# Mutational analysis of a nanobody designed against ECH_0093

A loop histidine, next to a proline, is the most distinctive residue of the site examined here on the UPF0102 protein ECH_0093 from Ehrlichia chaffeensis. The site also includes a strand tyrosine and an acidic loop leading into another strand.

Target sequence: MFTKKNYKRVIYNIVGYLGEILIIWFLKCKGYYIIKHRYKCILGEIDIIACKNKYLAFIEVKTSIFGSEIPITNKQQRSIIKAAKSFITYHTKFEEYNIRFDLYFFSLSKGLIHIPHAWQEF

Starting nanobody (VHH): ELQLVESGGGLVQAGGSLTVSCAASGFTFSTYDMHWSRQAPGKERELVATILADGGTYYADTVKGRFTISRDNAKNTLYLQMNSLKPEDTAMYYCARTGTVKYPNTYWGQGTQVTVSG

Structure prediction before any mutation:
């Protein structure tokens, strides 16, 4: 029998995964090639890594059923940057590509919101 | 070698307009995404506007509808047209080139001061 906390965790995981699949589909329709979904390393993790037209995008996806915007924290931004630097070190074929850290919000009330270059400021 | 030089800052009255520009050299300007950021005293630097190499533009909510980012690839120059200025727009404005895989760190100019008096 699932506990109340365990049940909520399963639902959040399903909603998050479905949101990422929606964004992957959207990106493919826009001509992106998906390099990794749920890239993980010691330094952090990245929801989607994709490329198009000399862009290498490191993408965070935030989904909400009820329309609440979920901000990306400074800690999460730093984690994604560290994971991206690790990816770049081991994938030098993209050397001429512009790096982009993008945020996608999806909610039923607001739809899809894309924020390109959502973080990169140090 | 690589340089970003901002200019056009100054003192302007609230409700006024100002254009700042950024002269770029030492790289192939047309192939890079560029952005403007600003830093007010005692605050963290915030992204103001981004222009992609292909011309797409994006704005922070605090400036949307009032500011316009543009580029002139023939002159290697980035622009920020600021209209309906408010005292809270007072900040040092920085031009920046986004990182690439080869040069992953963002490259920043020295900034130009914009001061909006009420």
């Amino acid at each position: 029998m699932f506990t109340k906390k365990n049940y909520k965790r399963v639902i959040y995981n399903i909603v998050g995964y479905l949101g990422e699949i929606l964004i992957i589909w959207f990106l493919k329709c826009k001509g992106y090639y998906i390099i990794k979904h749920r890239y993980k390393c010691i330094l952090g993790e990245i929801d989607i890594i994709a490329c198009k037209n000399k862009y290498l995008a490191f993408i965070e996806v935030k989904t909400s059923i009820f329309g609440s915007e979920i901000p990306i924290t400074n800690k999460q931004q730093r984690s994604i940057i560290k994971a991206a630097k690790s990816f770049i070190t081991y994938h030098t074929k993209f050397e001429e590509y512009n790096i982009r850290f993008d945020l996608y919000f999806f909610s039923l009330s607001k739809g899809l919101i894309h924020i390109p270059h959502a973080w990169q400021e140090f | 070698e690589l340089q970003l030089v901002e200019s056009g800052g100054g003192l302007v009255q609230a409700g006024g307009s100002l254009t700042v520009s950024c002269a770029a050299s030492g790289f192939t300007f047309s192939t890079y995404d560029m952005h403007w950021s600003r830093q007010a005293p005692g605050k963290e630097r915030e992204l103001v506007a981004t222009i992609l190499a292909d011309g797409g533009t994006y704005y922070a909510d605090t400036v949307k509808g009032r500011f316009t980012i543009s580029r002139d690839n023939a002159k290697n120059t980035l622009y920020l047209q600021m209209n309906s200025l408010k005292p809270e727009d007072t900040a040092m404005y920085y031009c920046a080139r986004t990182g690439t895989v080869k040069y992953p760190n963002t490259y920043w100019g020295q900034g130009t001061q914009v001061t909006v008096s009420g």

All structures were predicted, and each mutation's effect was judged from the computed interface rather than measured. Numbering is sequential along each chain and follows no antibody scheme.

In the starting model, binder Asp33 hydrogen-bonded to that histidine, target His117, and to target Tyr55. CDR3 paired its backbone with target Glu95, Tyr97 and Ile99. Each variant was built from and compared with the baseline, the best design up to that point.

## 1. L52F

L52F in CDR2 left the modelled interface essentially unchanged. Leucine only grazed target Tyr55, Arg100 and His117, whereas phenylalanine packed against Arg100, Pro116 and His117. The closer contact brought no clear benefit, and leucine was kept.

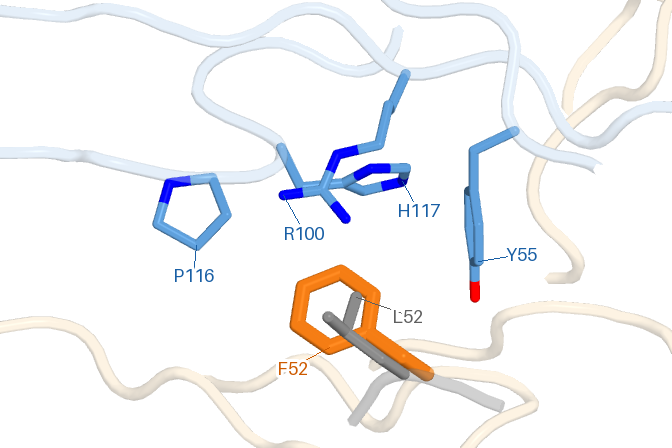
L52F, with the old side chain gray, the new one orange, and target Tyr55, Arg100, Pro116 and His117 blue. Only one of the repeated predictions is pictured each time, with dashes for its possible hydrogen bonds; the discussion ignores those that don't recur across predictions.

## 2. Y58V

With Y58V in CDR2, the modelled interaction held steady. Valine preserved the tyrosine's packing against target Pro116, suggesting that this contact did not require a ring, and binder His35 gained contact with target His117. Tyrosine was retained.

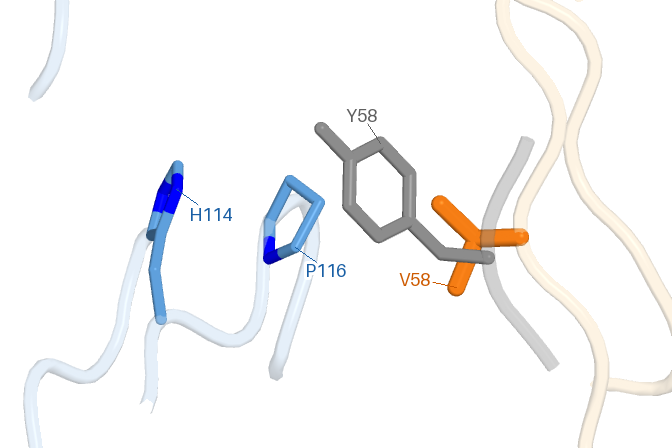
Y58V beside target His114 and Pro116.

## 3. P104R

P104R in CDR3 made the modelled interface deteriorate sharply. Proline had lightly touched target Ile99, and the arginine variant could not be placed reliably. A long, charged side chain may suit this spot poorly, but no dependable contacts showed why.

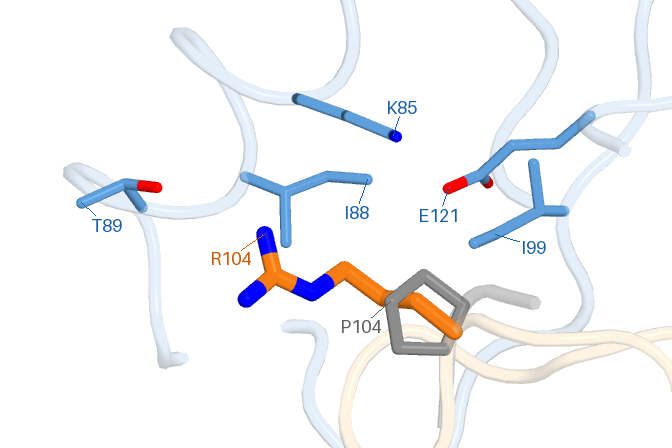
P104R near target Lys85, Ile88, Ile99 and Glu121.

## 4. D33I and G99T

Combining D33I in CDR1 with G99T in CDR3 weakened the modelled interaction. Binder Asp33 had hydrogen-bonded to target Tyr55 and His117, while binder Gly99 had paired with the backbone of target Ile99. The new binding geometry was uncertain, and neither mutation could be blamed individually.

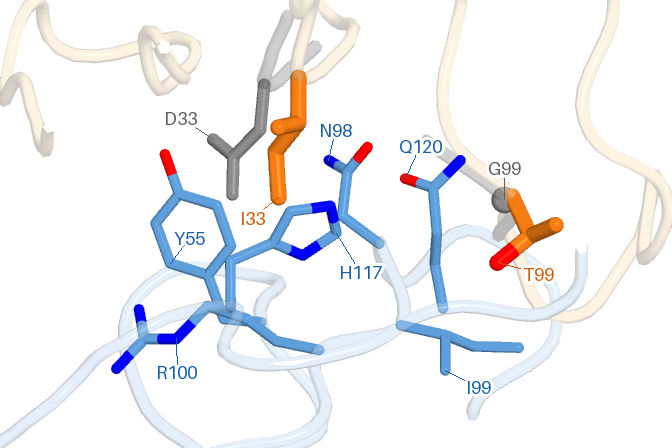
D33I and G99T with target Tyr55, Asn98, Ile99 and His117.

## 5. Y58F and K102V

After Y58F in CDR2 and K102V in CDR3, the modelled interaction was much weaker. The tyrosine had rested on target Pro116, and the lysine had met target Glu95 through packing and a backbone hydrogen bond. Removing a positive charge beside the acidic loop may have mattered, but the mutations were not separated and no reliable complex emerged.

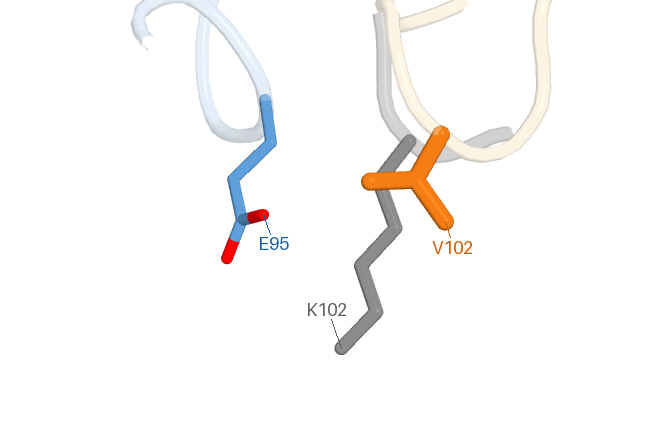
K102V beside target Glu95.

## 6. D33A

The modelled interface deteriorated with D33A. Alanine kept the packing against target Tyr55 and the backbone hydrogen bond to target Asn98, but lost the side-chain hydrogen bonds to Tyr55 and His117, along with the His117 packing. This pointed to a specific role for the carboxylate.

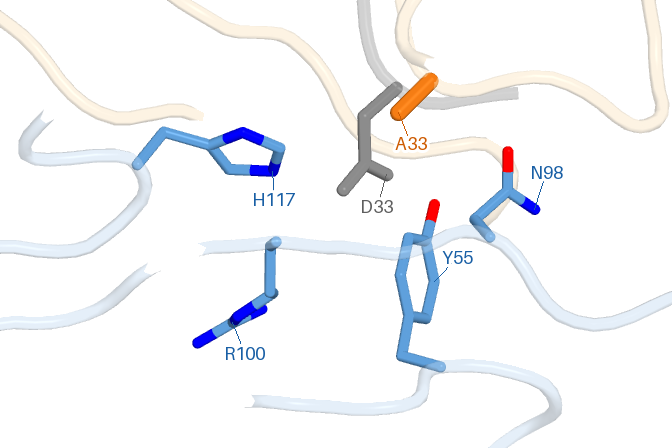
D33A among target Tyr55, Asn98, Arg100 and His117.

## 7. P104M

P104M gave a weaker modelled interaction. Where proline had only brushed target Ile99, methionine packed against target Lys85, Ile88, Ile99 and Phe101. Binder His35 also reached target His117, and binder Thr106 hydrogen-bonded to target Gln120. These gains did not explain the result. Since arginine also fared badly, proline's rigidity may have helped shape CDR3.

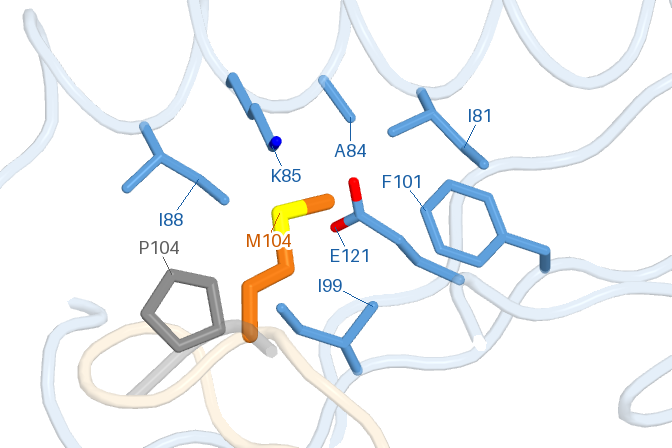
P104M with target Lys85, Ile88, Ile99 and Phe101.

## 8. H35Y

H35Y in CDR1 made no appreciable difference to the modelled interface. Histidine had no consistent target contact in this baseline, while tyrosine lay against target His117 and Gln120. Nearby gains, including a salt bridge from binder Asp33 to target Arg100, may have been offset by the loss of backbone hydrogen bonds from binder Thr31 and Ala53. Histidine stayed.

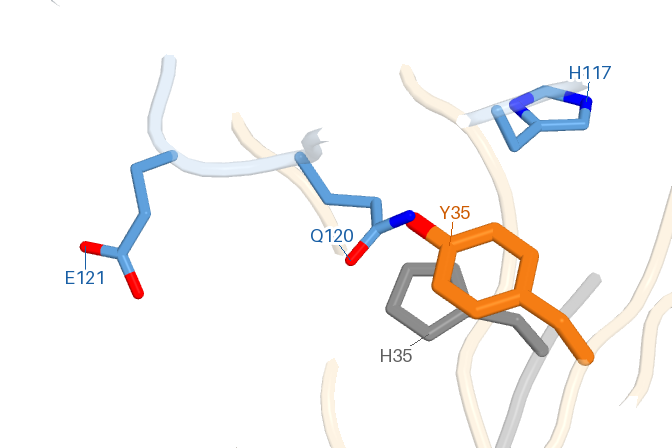
H35Y beside target His117, Gln120 and Glu121.

## 9. D33E and T106S

Together, D33E and the CDR3 mutation T106S weakened the modelled interaction. Aspartate had bridged target Tyr55 and His117, and threonine had skimmed target Gln120. Glutamate keeps the charge but may have been too long for that bridge, although the second mutation and an uncertain placement left the cause open.

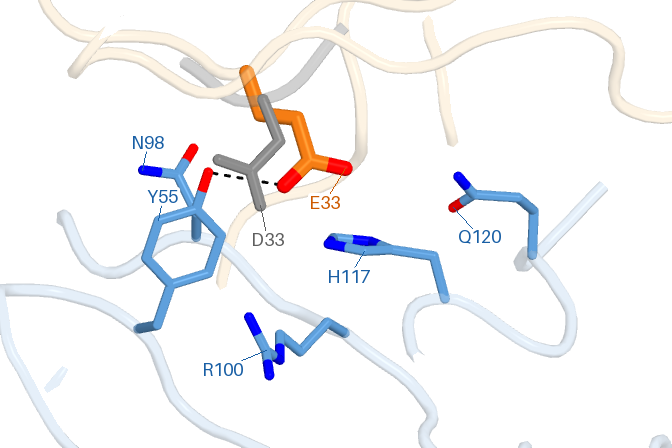
D33E with target Tyr55, Asn98, Arg100 and His117.

## 10. T100L

T100L in CDR3 caused the modelled interface to deteriorate. Threonine had packed against target Tyr97 and Asn98, within the stretch that paired with the target backbone. The leucine variant had no dependable binding geometry, so contacts could not explain the loss.

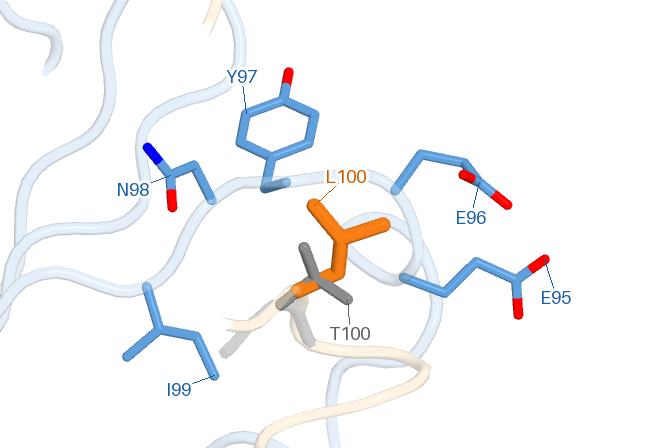
T100L alongside target Glu96, Tyr97 and Asn98.

## 11. T100I

T100I strengthened the modelled interaction and was carried forward. Isoleucine kept threonine's packing against target Tyr97 and Asn98 and extended it to Glu96. Both residues, unlike leucine, branch at the β-carbon, which favors an extended backbone. Isoleucine therefore probably added surface while preserving the strand-like pairing.

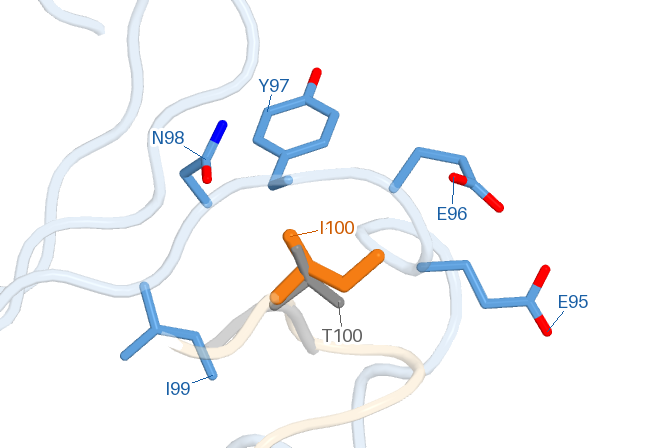
T100I alongside target Glu96, Tyr97 and Asn98.

## 12. D33P

With D33P, the modelled interface deteriorated severely. Aspartate had hydrogen-bonded to and packed against target Tyr55 and His117, and the variant could not be positioned with confidence. Proline cannot form those side-chain bonds and may also have distorted CDR1.

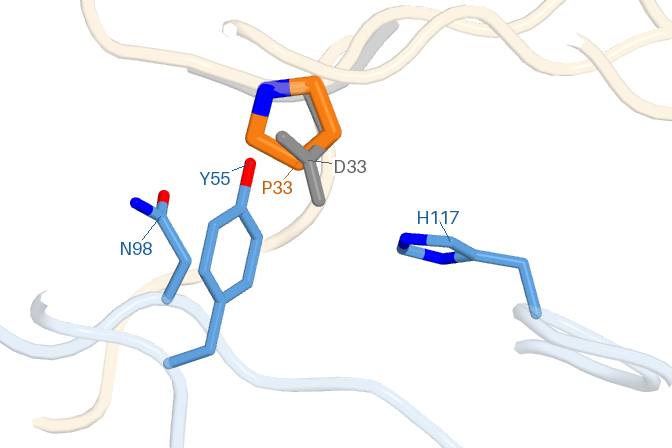
D33P near target Tyr55, Asn98 and His117.

## 13. A53I

A53I in CDR2 improved the modelled interface and joined the baseline. Alanine by then made only glancing contact with target Tyr55, whereas isoleucine packed against it and formed a backbone hydrogen bond. A larger nonpolar side chain plausibly suited the aromatic ring. In addition, binder His35 met target His117, and binder Thr98 packed against target Asn98 and hydrogen-bonded to the backbone of target Ile99.

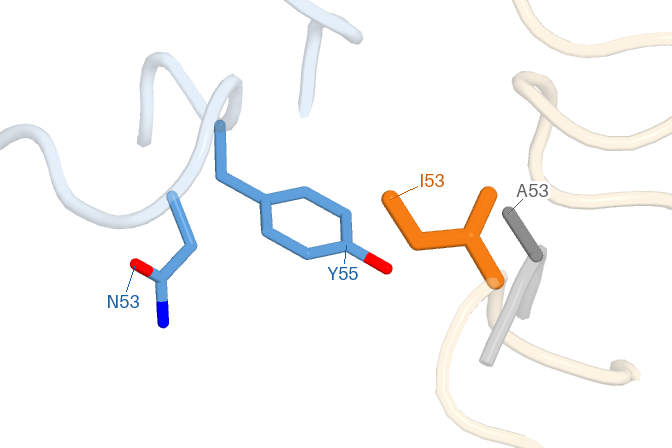
A53I beside target Asn53 and Tyr55.

## 14. L52F and T106V

The modelled interaction grew stronger with L52F and T106V, and both were kept. The old residues had made only marginal contacts. Phenylalanine now rested on target Pro116, a commonly favorable ring pairing, and valine on target Gln120. L52F alone had been neutral, but on a different baseline, so the gain could not be assigned to either mutation.

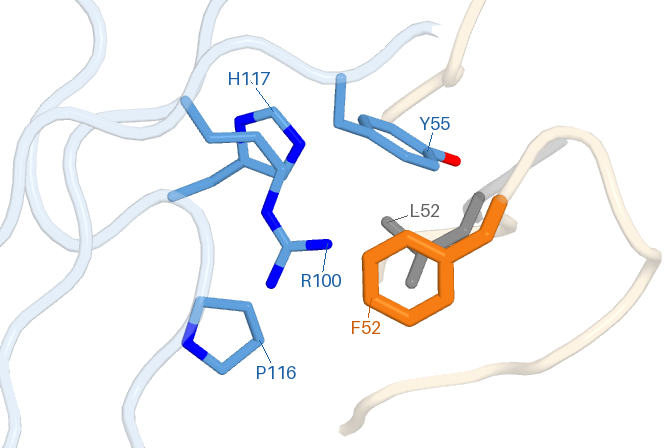
L52F with target Tyr55, Arg100, Pro116 and His117.

## 15. F52W and T98I

F52W with the CDR3 mutation T98I greatly weakened the modelled interaction. Tryptophan packed against target His117 instead of Pro116, and isoleucine lost threonine's contacts with target Asn98 and Ile99. The nanobody shifted, gaining contacts with target Glu96 and Phe122 but breaking the baseline's hydrogen bonds from binder Asp33 to target His117 and from binder His35 to target Gln120. Extra bulk, the missing hydroxyl or both may have been responsible.

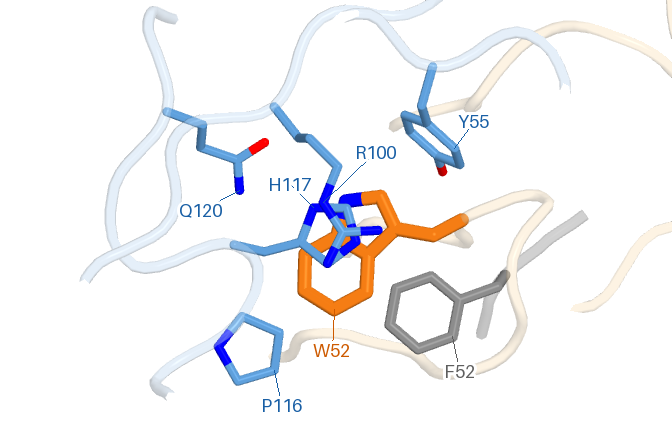
F52W with target Tyr55, Arg100, Pro116 and His117.

## 16. I100W

I100W led to a large deterioration of the modelled interface. Isoleucine had lain along target Glu96, Tyr97 and Asn98, whereas tryptophan met target Ile88 in a displaced complex. Despite new contacts elsewhere, binder Asp33 and His35 again lost their hydrogen bonds to target His117 and Gln120. The indole was probably too bulky for the original arrangement, and tryptophan also lacks β-branching.

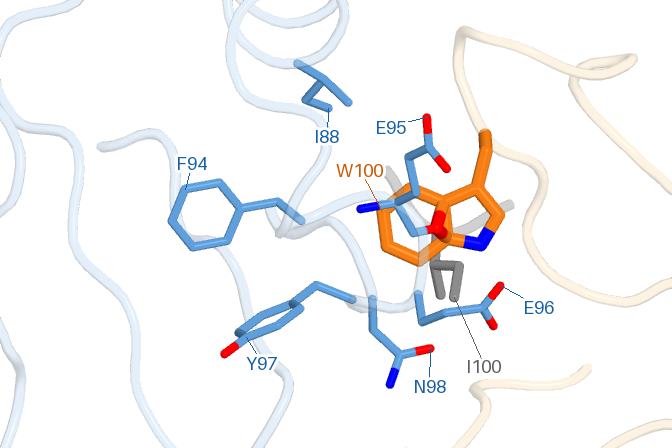
I100W, with the old binder laid onto the new pose, near target Ile88, Glu96, Tyr97 and Asn98.

## 17. H35A

The modelled interaction became far weaker with H35A. In this baseline, histidine packed against target His117 and Gln120 and hydrogen-bonded to the latter, which alanine scarcely reached. Binder Thr50 and Phe52 gained contact with target His117, but binder Thr98 lost its hold on target Asn98 and Ile99. Given the earlier tolerance of tyrosine, a space-filling ring may have been what mattered.

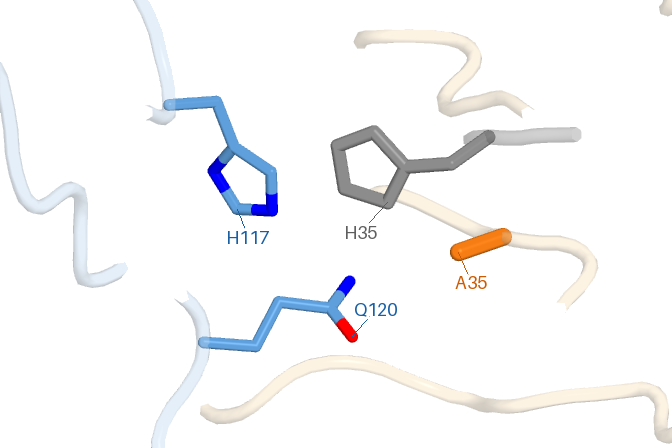
H35A beside target His117 and Gln120.

## 18. I53P

Under I53P, the modelled interface deteriorated drastically. Isoleucine's packing and backbone hydrogen bond with target Tyr55 gave way to a faint contact, perhaps because proline lacks an amide hydrogen and constrains the loop. Binder His35 and Val106 also stopped packing against target Gln120, which binder Trp108 contacted instead.

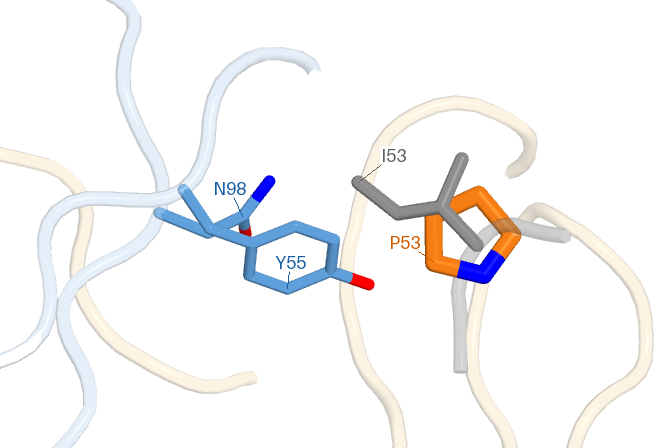
I53P near target Tyr55 and Asn98.

## Final design and target preferences

The best design carried L52F, A53I, T100I and T106V. Its modelled interface was much improved over the start and was predicted with confidence.

Final sequence: ELQLVESGGGLVQAGGSLTVSCAASGFTFSTYDMHWSRQAPGKERELVATIFIDGGTYYADTVKGRFTISRDNAKNTLYLQMNSLKPEDTAMYYCARTGIVKYPNVYWGQGTQVTVSG

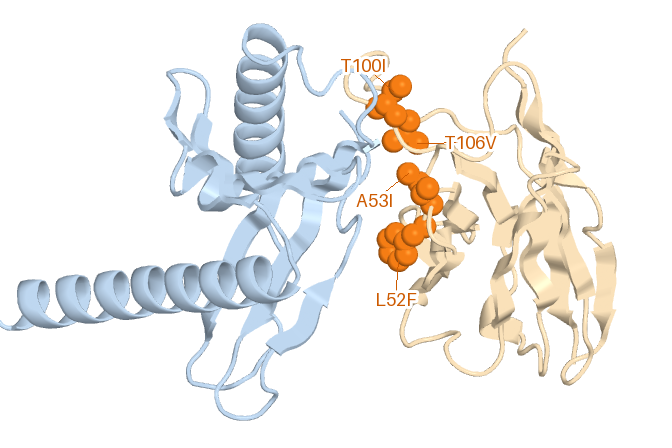
The final complex, with the target pale blue, the binder pale orange and the side chains that differ from the start as orange spheres.

The predictions favored an extended CDR3 in which binder Gly99, Val101 and Lys102 paired with the target backbone, and Val101 sat against target Ile88, Phe94, Glu95 and Ile99. Binder position 100 did best with β-branched isoleucine, while leucine and tryptophan were disfavored.

Around target Tyr55, His117 and Gln120, the models preferred a short carboxylate at binder position 33 and a ring at 35. Nonpolar packing completed the site, with binder Ile53 on target Tyr55 and, as a pair, binder Phe52 and Val106 on target Pro116 and Gln120.

The predictions argued against replacing binder Asp33 or Pro104, trimming His35 to alanine, placing proline at 33 or 53, and the combinations F52W with T98I and Y58F with K102V. Added contact alone was not enough: the favored mutations extended packing modestly while leaving the nanobody's position intact.